# An antibody Fv against ribosome-binding factor A

The starting design is an antibody Fv that sits on ribosome-binding factor A from Bartonella bacilliformis, using loops from both its heavy chain (HC) and its light chain (LC). All structures and binding effects described here are computed, and none has been measured.

Target: MKHADLSQRQLRVGEQVRHALAHMLQRGILLDDALKDVVFSVSEVRMSPDLKIATCFVSFLNTVDDISRATLIKVLNKHSRFIRGEISSSLRQMKYMPELRFRLDNSFDNFSKIDALLRLPEVARDLHHHKPED

Starting design: VH: EVQLVQSGAEVKKPGSSVKVSCKASGGNFRKSAISWVRQAPGQGLEWMGAIFLRYRLENYAQKFQGRVTITADESTSTAYMELSSLRSEDTAVYYCARSEEPVSGLAYWGQGTLVTVSS VL: NFMLTQPHSVSESPGKTVTISCTRSSGSISKARVQWYQQRPGSAPTTVIYENSKRPSGVPDRFSGSIDSSSNSASLTISGLKTEDEADYYCQSVDLAQMAMIFGGGTKLTVL

The predicted pose of the binder on its target:
């Protein structure tokens, strides 16, 4: 009984934060000039047990090398307070607005979890997409 | 036909600084990353840091944080690495190396610059 | 930072096959992609494998790379060895948490 309800609550709150981040990205907010031509999405948000920290996993769609992707996470964390402010109105029902910490989503292990979350109807269209079309 | 041409060998005294240049030709300099990698005599390769011109960011290996500065001049397509407070163990060949899609990692390497630190 | 451990040296006869290992000390080898560089004496390194198993243009298909999650290692395999393959070989990966490139210690390949 101890952690089963917390685990489900953590997953639900994490999805609420992920959805708020996806919505913010859909609005085309330019967080930093370094991200201008970078296509990325938030693939998963994991909440701490106390729900005070949201670890946001980021997938970069058009960046191929690992050192660049790791370095771009530094840019997102530089703006974490601003991003927190931008999504706060979408999450006003929460007791606290969590601290956002961005990390790279780069493993095959995380892909299976992200694929399961993306099958939920409300998240299927949330991917931030900036790729040119021909 | 990306080429990286580095400045010539240098002999330096302990406590001084060295600045090595790396002039790039070919490709799109503004969308590249330039790493600096050194190799002490008889030793392996050691990454020092990089400048990511596309993102206007620098990143340094922890060992060199505070002693290394990597810059670039886009008008001349030249990257620079400056290492300060030189010691004898900084004697090495210093390479610049360029990352370029689709080849991840360090696709193009300069010829190397020997920096000798001796009293 | 994690370490990438390579054998100090390997040797094999012309025409034979050699495999050079690259073992990651902590965290999964699969968290980041592995590159392999060849360095002949007196020369700058050149890339022979990128993104675990891909070859740049001009690198012969007798060079191949692979990842083994069970041993937490990467491998460079060179078949049909030629005397020109005699060189030092370095693996390289990225420590994503520290945002740093990590090189293996290098392997001297001798072709007898």
């Amino acid at each position: 009984m101890k952690h089963a309800d917390l685990s489900q609550r953590q997953l639900r709150v994490g999805e609420q934060v992920r959805h708020a981040l996806a919505h913010m990205l859909q609005r085309g907010i330019l967080l930093d000039d370094a991200l201008k031509d970078v296509v990325f999405s938030v693939s998963e948000v994991r909440m701490s047990p106390d729900l005070k920290i949201a670890t946001c996993f980021v997938s970069f769609l058009n960046t191929v090398d690992d050192i660049s992707r790791a370095t771009l996470i530094k840019v997102l964390n530089k703006h974490s307070r601003f991003i927190r402010g931008e999504i706060s109105s979408s999450l006003r029902q929460m007791k606290y607005m969590p601290e956002l910490r961005f990390r790279l989503d780069n493993s095959f292990d995380n892909f299976s979890k992200i694929d399961a979350l993306l099958r939920l109807p409300e998240v299927a269209r949330d991917l931030h997409h900036h790729k040119p079309e021909d | 036909e990306v080429q990286l041409v580095q400045s010539g060998a240098e002999v330096k005294k302990p406590g001084s600084s060295v600045k090595v240049s790396c002039k790039a030709s070919g490709g799109n300099f503004r969308k590249s990353a330039i790493s600096w990698v050194r190799q002490a005599p008889g030793q392996g390769l050691e990454w020092m840091g990089a400048i990511f011109l596309r993102y206007r960011l620098e990143n340094y290996a922890q060992k060199f944080q505070g002693r290394v500065t990597i810059t670039a001049d886009e008008s001349t397509s030249t990257a620079y690495m400056e290492l300060s407070s030189l010691r004898s163990e900084d004697t090495a060949v210093y390479y610049c190396a360029r990352s370029e899609e689709p080849v991840s990692g360090l696709a193009y390497w300069g010829q190397g610059t020997l920096v000798t630190v001796s009293s | 930072n994690f370490m990438l451990t390579q054998p100090h040296s390997v040797s094999e006869s012309p025409g034979k096959t050699v495999t050079i290992s690259c073992t990651r000390s902590s965290g999964s080898i699969s968290k980041a992609r592995v590159q392999w560089y060849q360095q002949r004496p007196g020369s700058a390194p050149t890339t022979v494998i990128y993104e675990n198993s891909k070859r740049p243009s001009g690198v012969p298909d007798r060079f191949s790379g692979s990842i083994d999650s069970s041993s937490n290692s990467a491998s460079l395999t060179i078949s049909g060895l030629k005397t020109e393959d005699e060189a030092d070989y370095y693996c390289q990966s990225v420590d994503l948490a520290q945002m740093a490139m990590i090189f293996g210690g290098g392997t001297k390949l001798t072709v007898l």

Numbering is sequential along each chain and follows no antibody scheme. Binder residues are marked HC or LC, and unmarked residues belong to the target.

In CDR-H2, HC Phe52 lies against Ile67, Ser68 and Thr71 of a target helix. Beside it, HC Leu57 meets Thr71 and Val75, and HC Tyr55 meets Ala34, Val38 and Leu72. CDR-L3 covers Asp66, Ile67, Ala70 and Lys74, while LC Arg33 of CDR-L1 forms a salt bridge with Asp66.

## CDR-H3 and the light chain around Asp66

What does HC Pro102Gly do in CDR-H3?

Result: The mutant ranks about the same, so the starting design stays. The proline has no steady target contact, and glycine only brushes Thr63 and Asp65. Elsewhere, HC Arg54 gains a salt bridge with Asp37, while LC Met101 leaves Ile67.

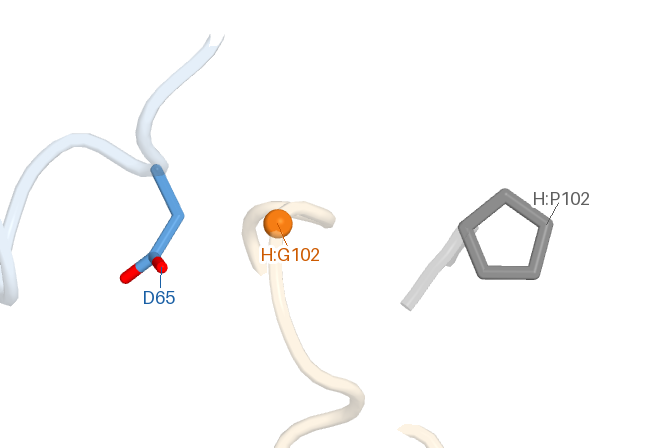
HC Pro102Gly near Asp65, with the old binder laid onto the new pose, the old side chain gray, the new one orange and target residues blue. Here and below, any dashes link polar atoms that lie close in one sampled model; the text follows the consensus of the predictions, so the two can differ.

How does HC Glu101Gln + LC Arg33Ser fare?

Result: It is predicted to bind far worse. LC Ser33 still hydrogen-bonds to Asp66 but lacks arginine's salt bridge and its bond to the Val64 backbone. HC Gln101 trades packing against Val64 for a hydrogen bond to Ser68. A looser hold around Val64 may be the cost, though either substitution could be responsible.

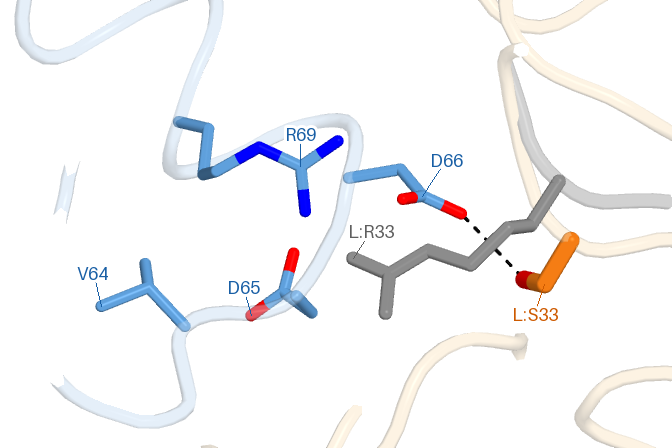
LC Arg33Ser with Val64, Asp65, Asp66 and Arg69.

What follows from LC Ala100Tyr in CDR-L3?

Result: This mutant ranks far lower than the starting design. Alanine just grazes Ile67, and with tyrosine the complex cannot be modelled reliably. The ring may be too large for the space, but there are no dependable contacts to confirm this.

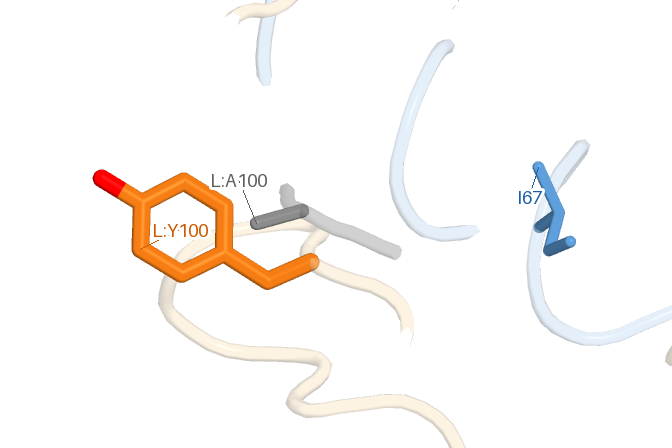
LC Ala100Tyr beside Ile67.

What is the effect of HC Ser104Asn?

Result: The modelled interface improves slightly, making this the best design so far. Serine only skims Val64 and Asp65, whereas asparagine rests against Asp65 and Asp66 and hydrogen-bonds to the Asp66 backbone. The amide's longer reach probably helps, although LC Arg33 loses its bond to Val64.

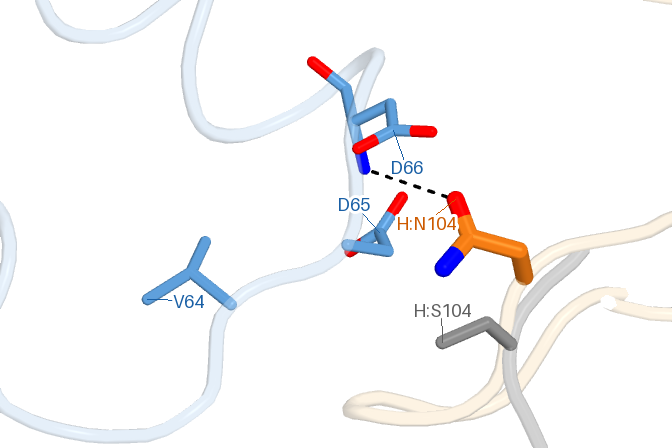
HC Ser104Asn with Val64, Asp65 and Asp66.

How does LC Arg33Tyr + LC Met99Val compare?

Result: It outperforms the best design so far in silico, and both substitutions are carried forward. LC Tyr33 keeps the backbone hydrogen bond to Asp66, giving up the salt bridge but also removing a positive charge near Arg69. LC Val99 covers Ala70, Thr71 and Lys74 as methionine did, and the pose shifts. Less repulsion or a more compact side chain against the helix could explain the gain.

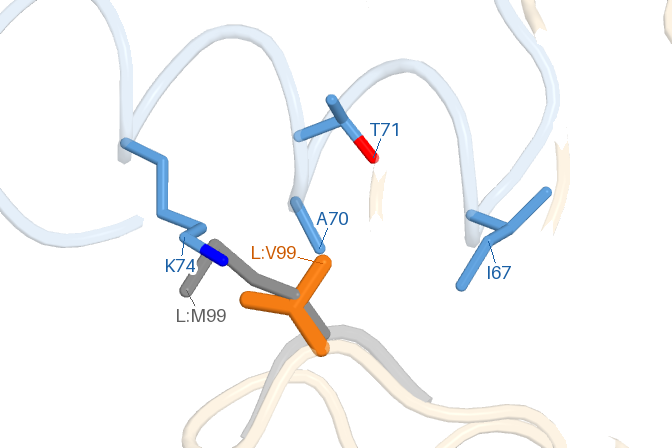
LC Met99Val with Ile67, Ala70, Thr71 and Lys74, the old binder laid onto the new pose.

What does HC Pro102Gly do in this new setting?

Result: Predicted binding is essentially unchanged, and proline stays. Glycine exchanges proline's packing against Thr63 for faint contact with Val64 and Leu117. The pose shifts and HC Arg30 pairs with Asp134, without any net benefit.

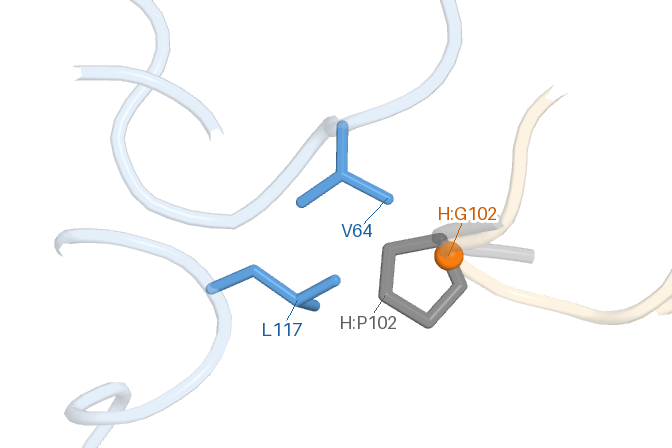
HC Pro102Gly with Val64 and Leu117, the old binder laid onto the new pose.

## CDR-H2 and the surrounding loops

What happens with HC Asn28Arg + HC Arg98Lys?

Result: The pair is predicted to weaken binding and is dropped. Neither position holds a steady target contact before or after. In the shifted pose, LC Leu96 leaves Leu104 while HC Arg56 gains a salt bridge with Asp33. The contacts offer no clear explanation, so the effect may be indirect.

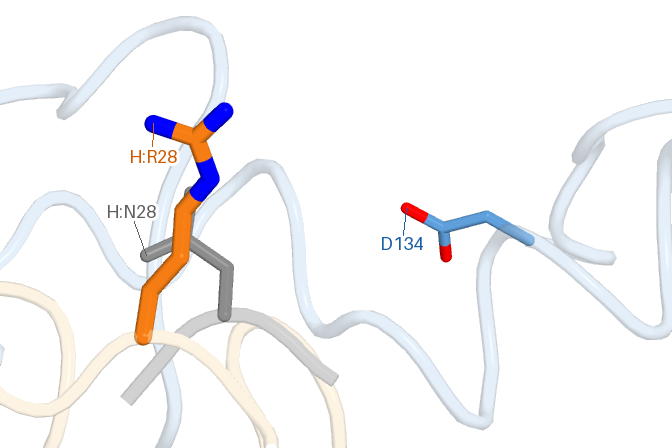
HC Asn28Arg with Asp134.

Where does HC Phe52Met + HC Tyr55Val + LC Ser30Thr rank?

Result: It ranks lower than the best design so far. HC Met52 still covers Ile67 and Thr71 and adds Ser68. HC Val55 keeps Ala34 and picks up Val75, but no longer reaches Val38 or Leu72. LC Thr30 lacks serine's backbone hydrogen bond to Ser112, and as the pose shifts, HC Leu57 leaves Ala34 and Val75. Reduced hydrophobic packing is a plausible cause, though no substitution is tested alone.

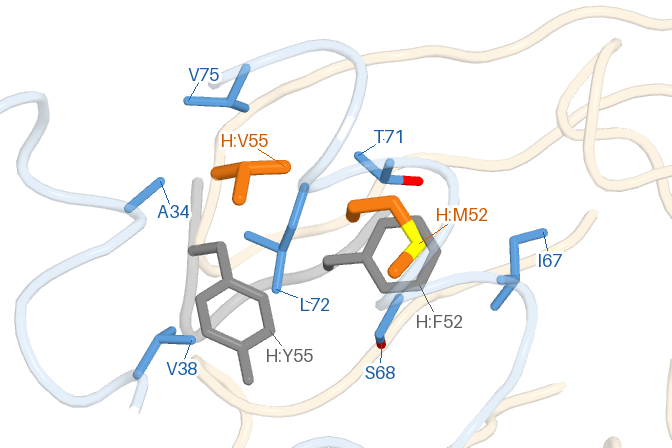
HC Tyr55Val + HC Phe52Met with Ala34, Val38, Ile67, Thr71, Leu72 and Val75.

What does LC Lys31Ser do in CDR-L1?

Result: The mutant performs about equally in silico and is not kept. Lysine lightly touches Asn106, Phe108 and Asp109, while serine, in a shifted pose, makes a backbone hydrogen bond to Asn106. Such a bond needs no particular side chain, which may explain the tolerance.

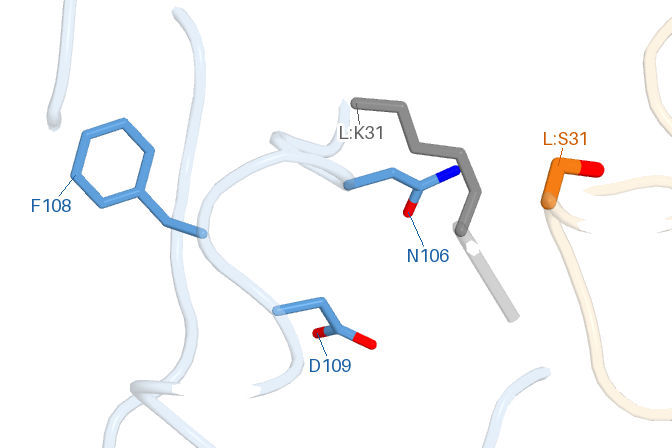
LC Lys31Ser with Asn106, Phe108 and Asp109.

How does HC Arg54Lys fare in CDR-H2?

Result: The ranking hardly moves, so arginine remains. Its glancing contact with Asp37 disappears with lysine, suggesting there is little to lose here. The pose shifts and CDR-H3 meets Leu120 and Val123, to no evident advantage.

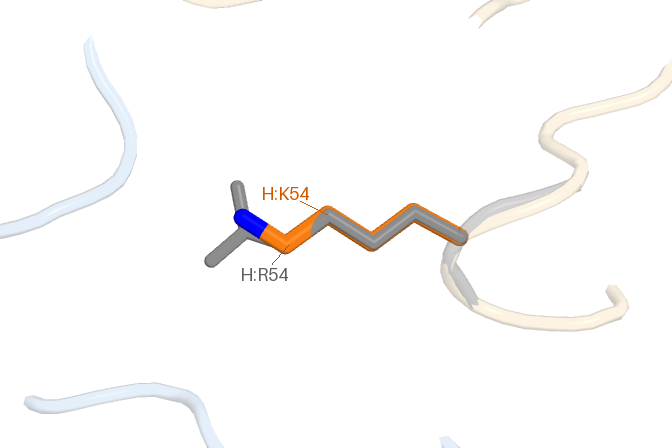
HC Arg54Lys, with the old binder laid onto the new pose and no target residue close enough to draw.

## Along the helix from Asp66 to Val75

What comes of HC Glu100Ala + HC Pro102Gly + LC Val99Ala?

Result: This mutant is predicted to bind better and becomes the best design so far. LC Ala99 touches only Ala70, where valine also met Thr71 and Lys74. HC position 100 has no steady contact either way, and HC Gly102 gives up Thr63 to brush Val64 and Asp65. The pose shifts, HC Arg56 forms a salt bridge with Asp33, and HC Glu101 no longer sits near the like-charged Asp65. Smaller side chains may let the Fv settle more favorably. The glycine alone made little difference earlier, which points to the other substitutions or to the combination.

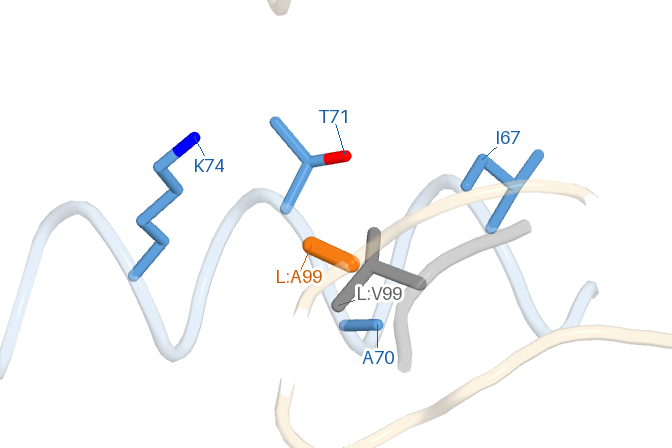
LC Val99Ala with Ile67, Ala70, Thr71 and Lys74.

What is the effect of HC Asn59Met + LC Ala99Phe?

Result: The modelled interface deteriorates sharply. HC Met59 lies against Thr71 and Lys74 but loses asparagine's hydrogen bonds to them. LC Phe99 spreads from Ala70 to Ile73 and Lys74. The pose shifts, separating HC Trp47 from Ile67 and HC Tyr55 from Val38 and Thr63. Both the missing hydrogen bonds and the added bulk may contribute.

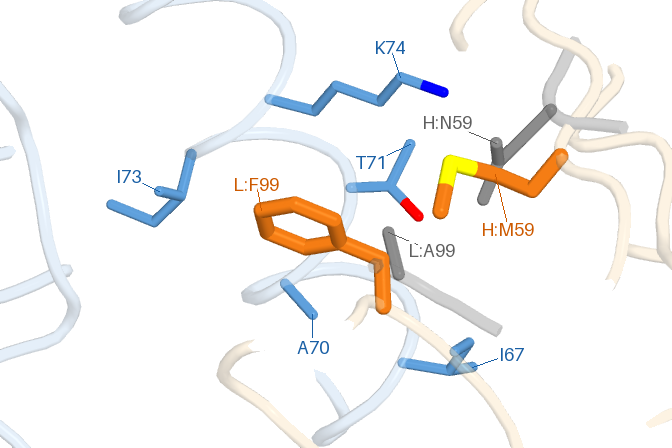
LC Ala99Phe + HC Asn59Met with Ile67, Ala70, Thr71, Ile73 and Lys74.

How does HC Tyr55Trp + HC Asn104Lys + LC Ala100Leu compare?

Result: It underperforms the best design so far in silico. HC Trp55 keeps tyrosine's hydrophobic partners and also lies against Thr63 and Ser68, but the hydrogen bond to Thr63 is gone. HC Lys104 rests on Val64 and Asp65 without bonding to the Asp66 backbone. LC Leu100, like alanine, scarcely reaches Ile67, and the HC Arg56 salt bridge breaks. The lost polar interactions seem to outweigh any extra packing.

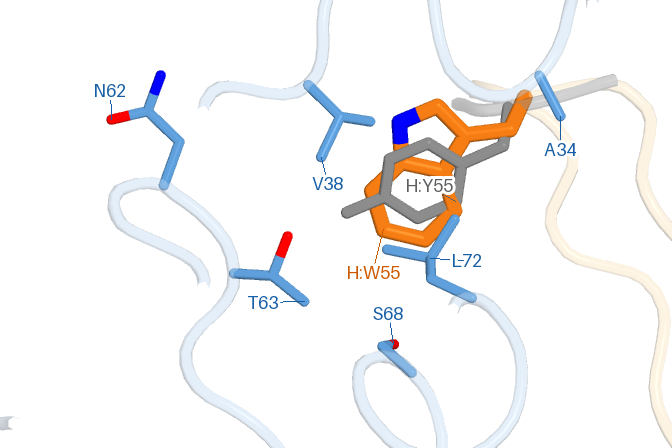
HC Tyr55Trp with Ala34, Val38, Asn62, Thr63, Ser68 and Leu72.

What happens with HC Phe52Thr + HC Tyr108Arg?

Result: Binding is predicted to weaken greatly. Phenylalanine spans Ile67, Ser68 and Thr71, whereas the short threonine merely grazes Thr71. HC Arg108 makes a salt bridge with Asp134, where tyrosine had no steady contact. In the shifted pose, HC Trp47 leaves Ile67 and HC Tyr55 loses Val38 and Thr63. Uncovering the helix is the likelier cause, although the substitutions are not separated.

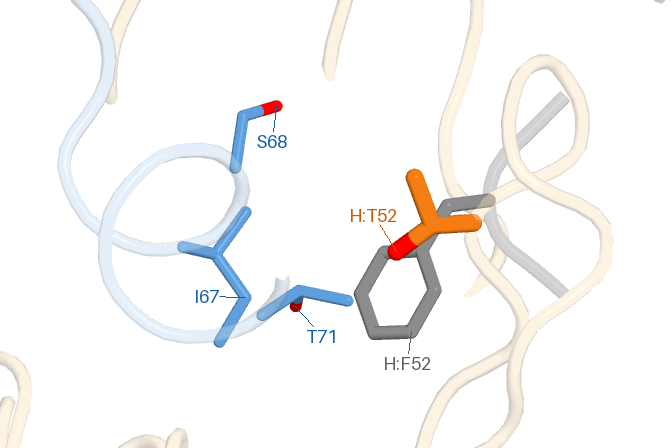
HC Phe52Thr with Ile67, Ser68 and Thr71.

## Charged positions around the interface

What does LC Tyr33Lys do?

Result: It ranks about level with the best design so far, and tyrosine stays. Lysine retains the backbone hydrogen bond to Asp66, adding contact with Phe108 and a salt bridge with Asp109. Since neutral tyrosine does as well, a positive charge appears unnecessary here.

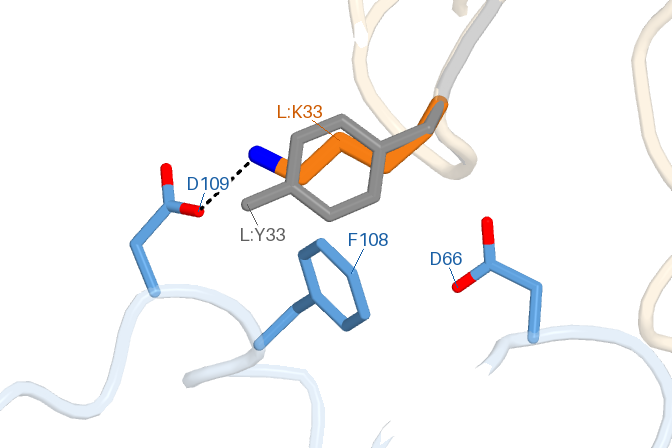
LC Tyr33Lys with Asp66, Phe108 and Asp109, the old binder laid onto the new pose.

What follows from HC Arg56His?

Result: Predicted binding holds steady, and the substitution is not adopted. Histidine loses the salt bridge with Asp33 and finds no stable partner, while LC Lys31 gains a salt bridge with Asp109. Either the original pairing adds little or the new one compensates.

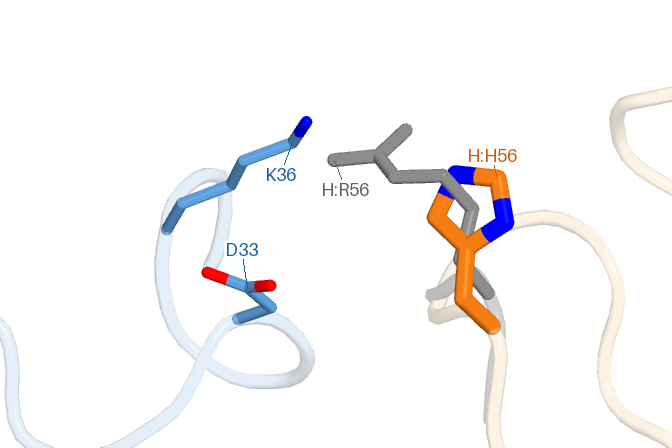
HC Arg56His with Asp33 and Lys36.

How does HC Asn28Ser + HC Lys31Asn + HC Glu101Gly fare?

Result: The mutant roughly matches the best design so far in silico and does not replace it. None of the original residues has a steady target contact, and among their replacements only HC Gly101 gains one, a backbone hydrogen bond to His129. The HC Arg56 salt bridge is again lost without a clear penalty.

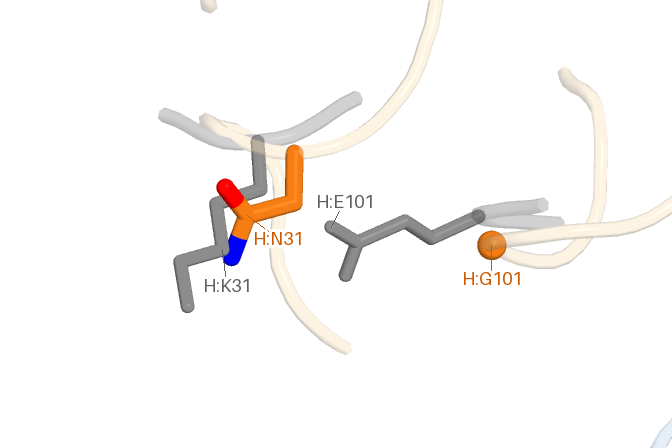
HC Glu101Gly + HC Lys31Asn, with the old binder laid onto the new pose and no target residue close enough to draw.

## The whole interface

The best design overall carries HC Glu100Ala + HC Pro102Gly + HC Ser104Asn + LC Arg33Tyr + LC Met99Ala. It ranks far higher than the starting design, and its interface is predicted with confidence.

Final design: VH: EVQLVQSGAEVKKPGSSVKVSCKASGGNFRKSAISWVRQAPGQGLEWMGAIFLRYRLENYAQKFQGRVTITADESTSTAYMELSSLRSEDTAVYYCARSAEGVNGLAYWGQGTLVTVSS VL: NFMLTQPHSVSESPGKTVTISCTRSSGSISKAYVQWYQQRPGSAPTTVIYENSKRPSGVPDRFSGSIDSSSNSASLTISGLKTEDEADYYCQSVDLAQAAMIFGGGTKLTVL

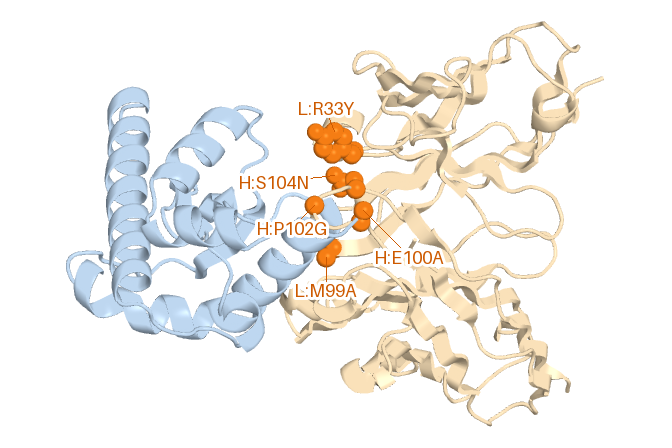
The whole final complex, with the target pale blue, the binder pale orange and the side chains that differ from the start as orange spheres.

The predictions favor hydrophobic cover along the target helix from Asp66 to Val75. HC Trp47, HC Phe52, LC Val94 and LC Met101 surround Ile67, HC Leu57 meets Thr71 and Val75, and LC Leu96 spans Asp66 and Leu104. HC Tyr55 suits its mixed surroundings, packing against Ala34, Val38 and Leu72 while hydrogen-bonding to Thr63.

They also favor neutral amides at HC 59, for Thr71 and Lys74, and at HC 104, for the Asp66 backbone. Small side chains are preferred at LC 99 and LC 100. LC 33 accepts tyrosine or lysine, while LC 31, HC 54 and HC 56 tolerate the replacements tried.

The changes to avoid, judged mostly from combined substitutions, are bulk at LC 99 or LC 100, serine at LC 33, loss of the rings at HC 52 and HC 55, and loss of the hydrogen bonds at HC 55, HC 59 and HC 104. Extra salt bridges at the edge of the site bring no dependable gain in predicted binding.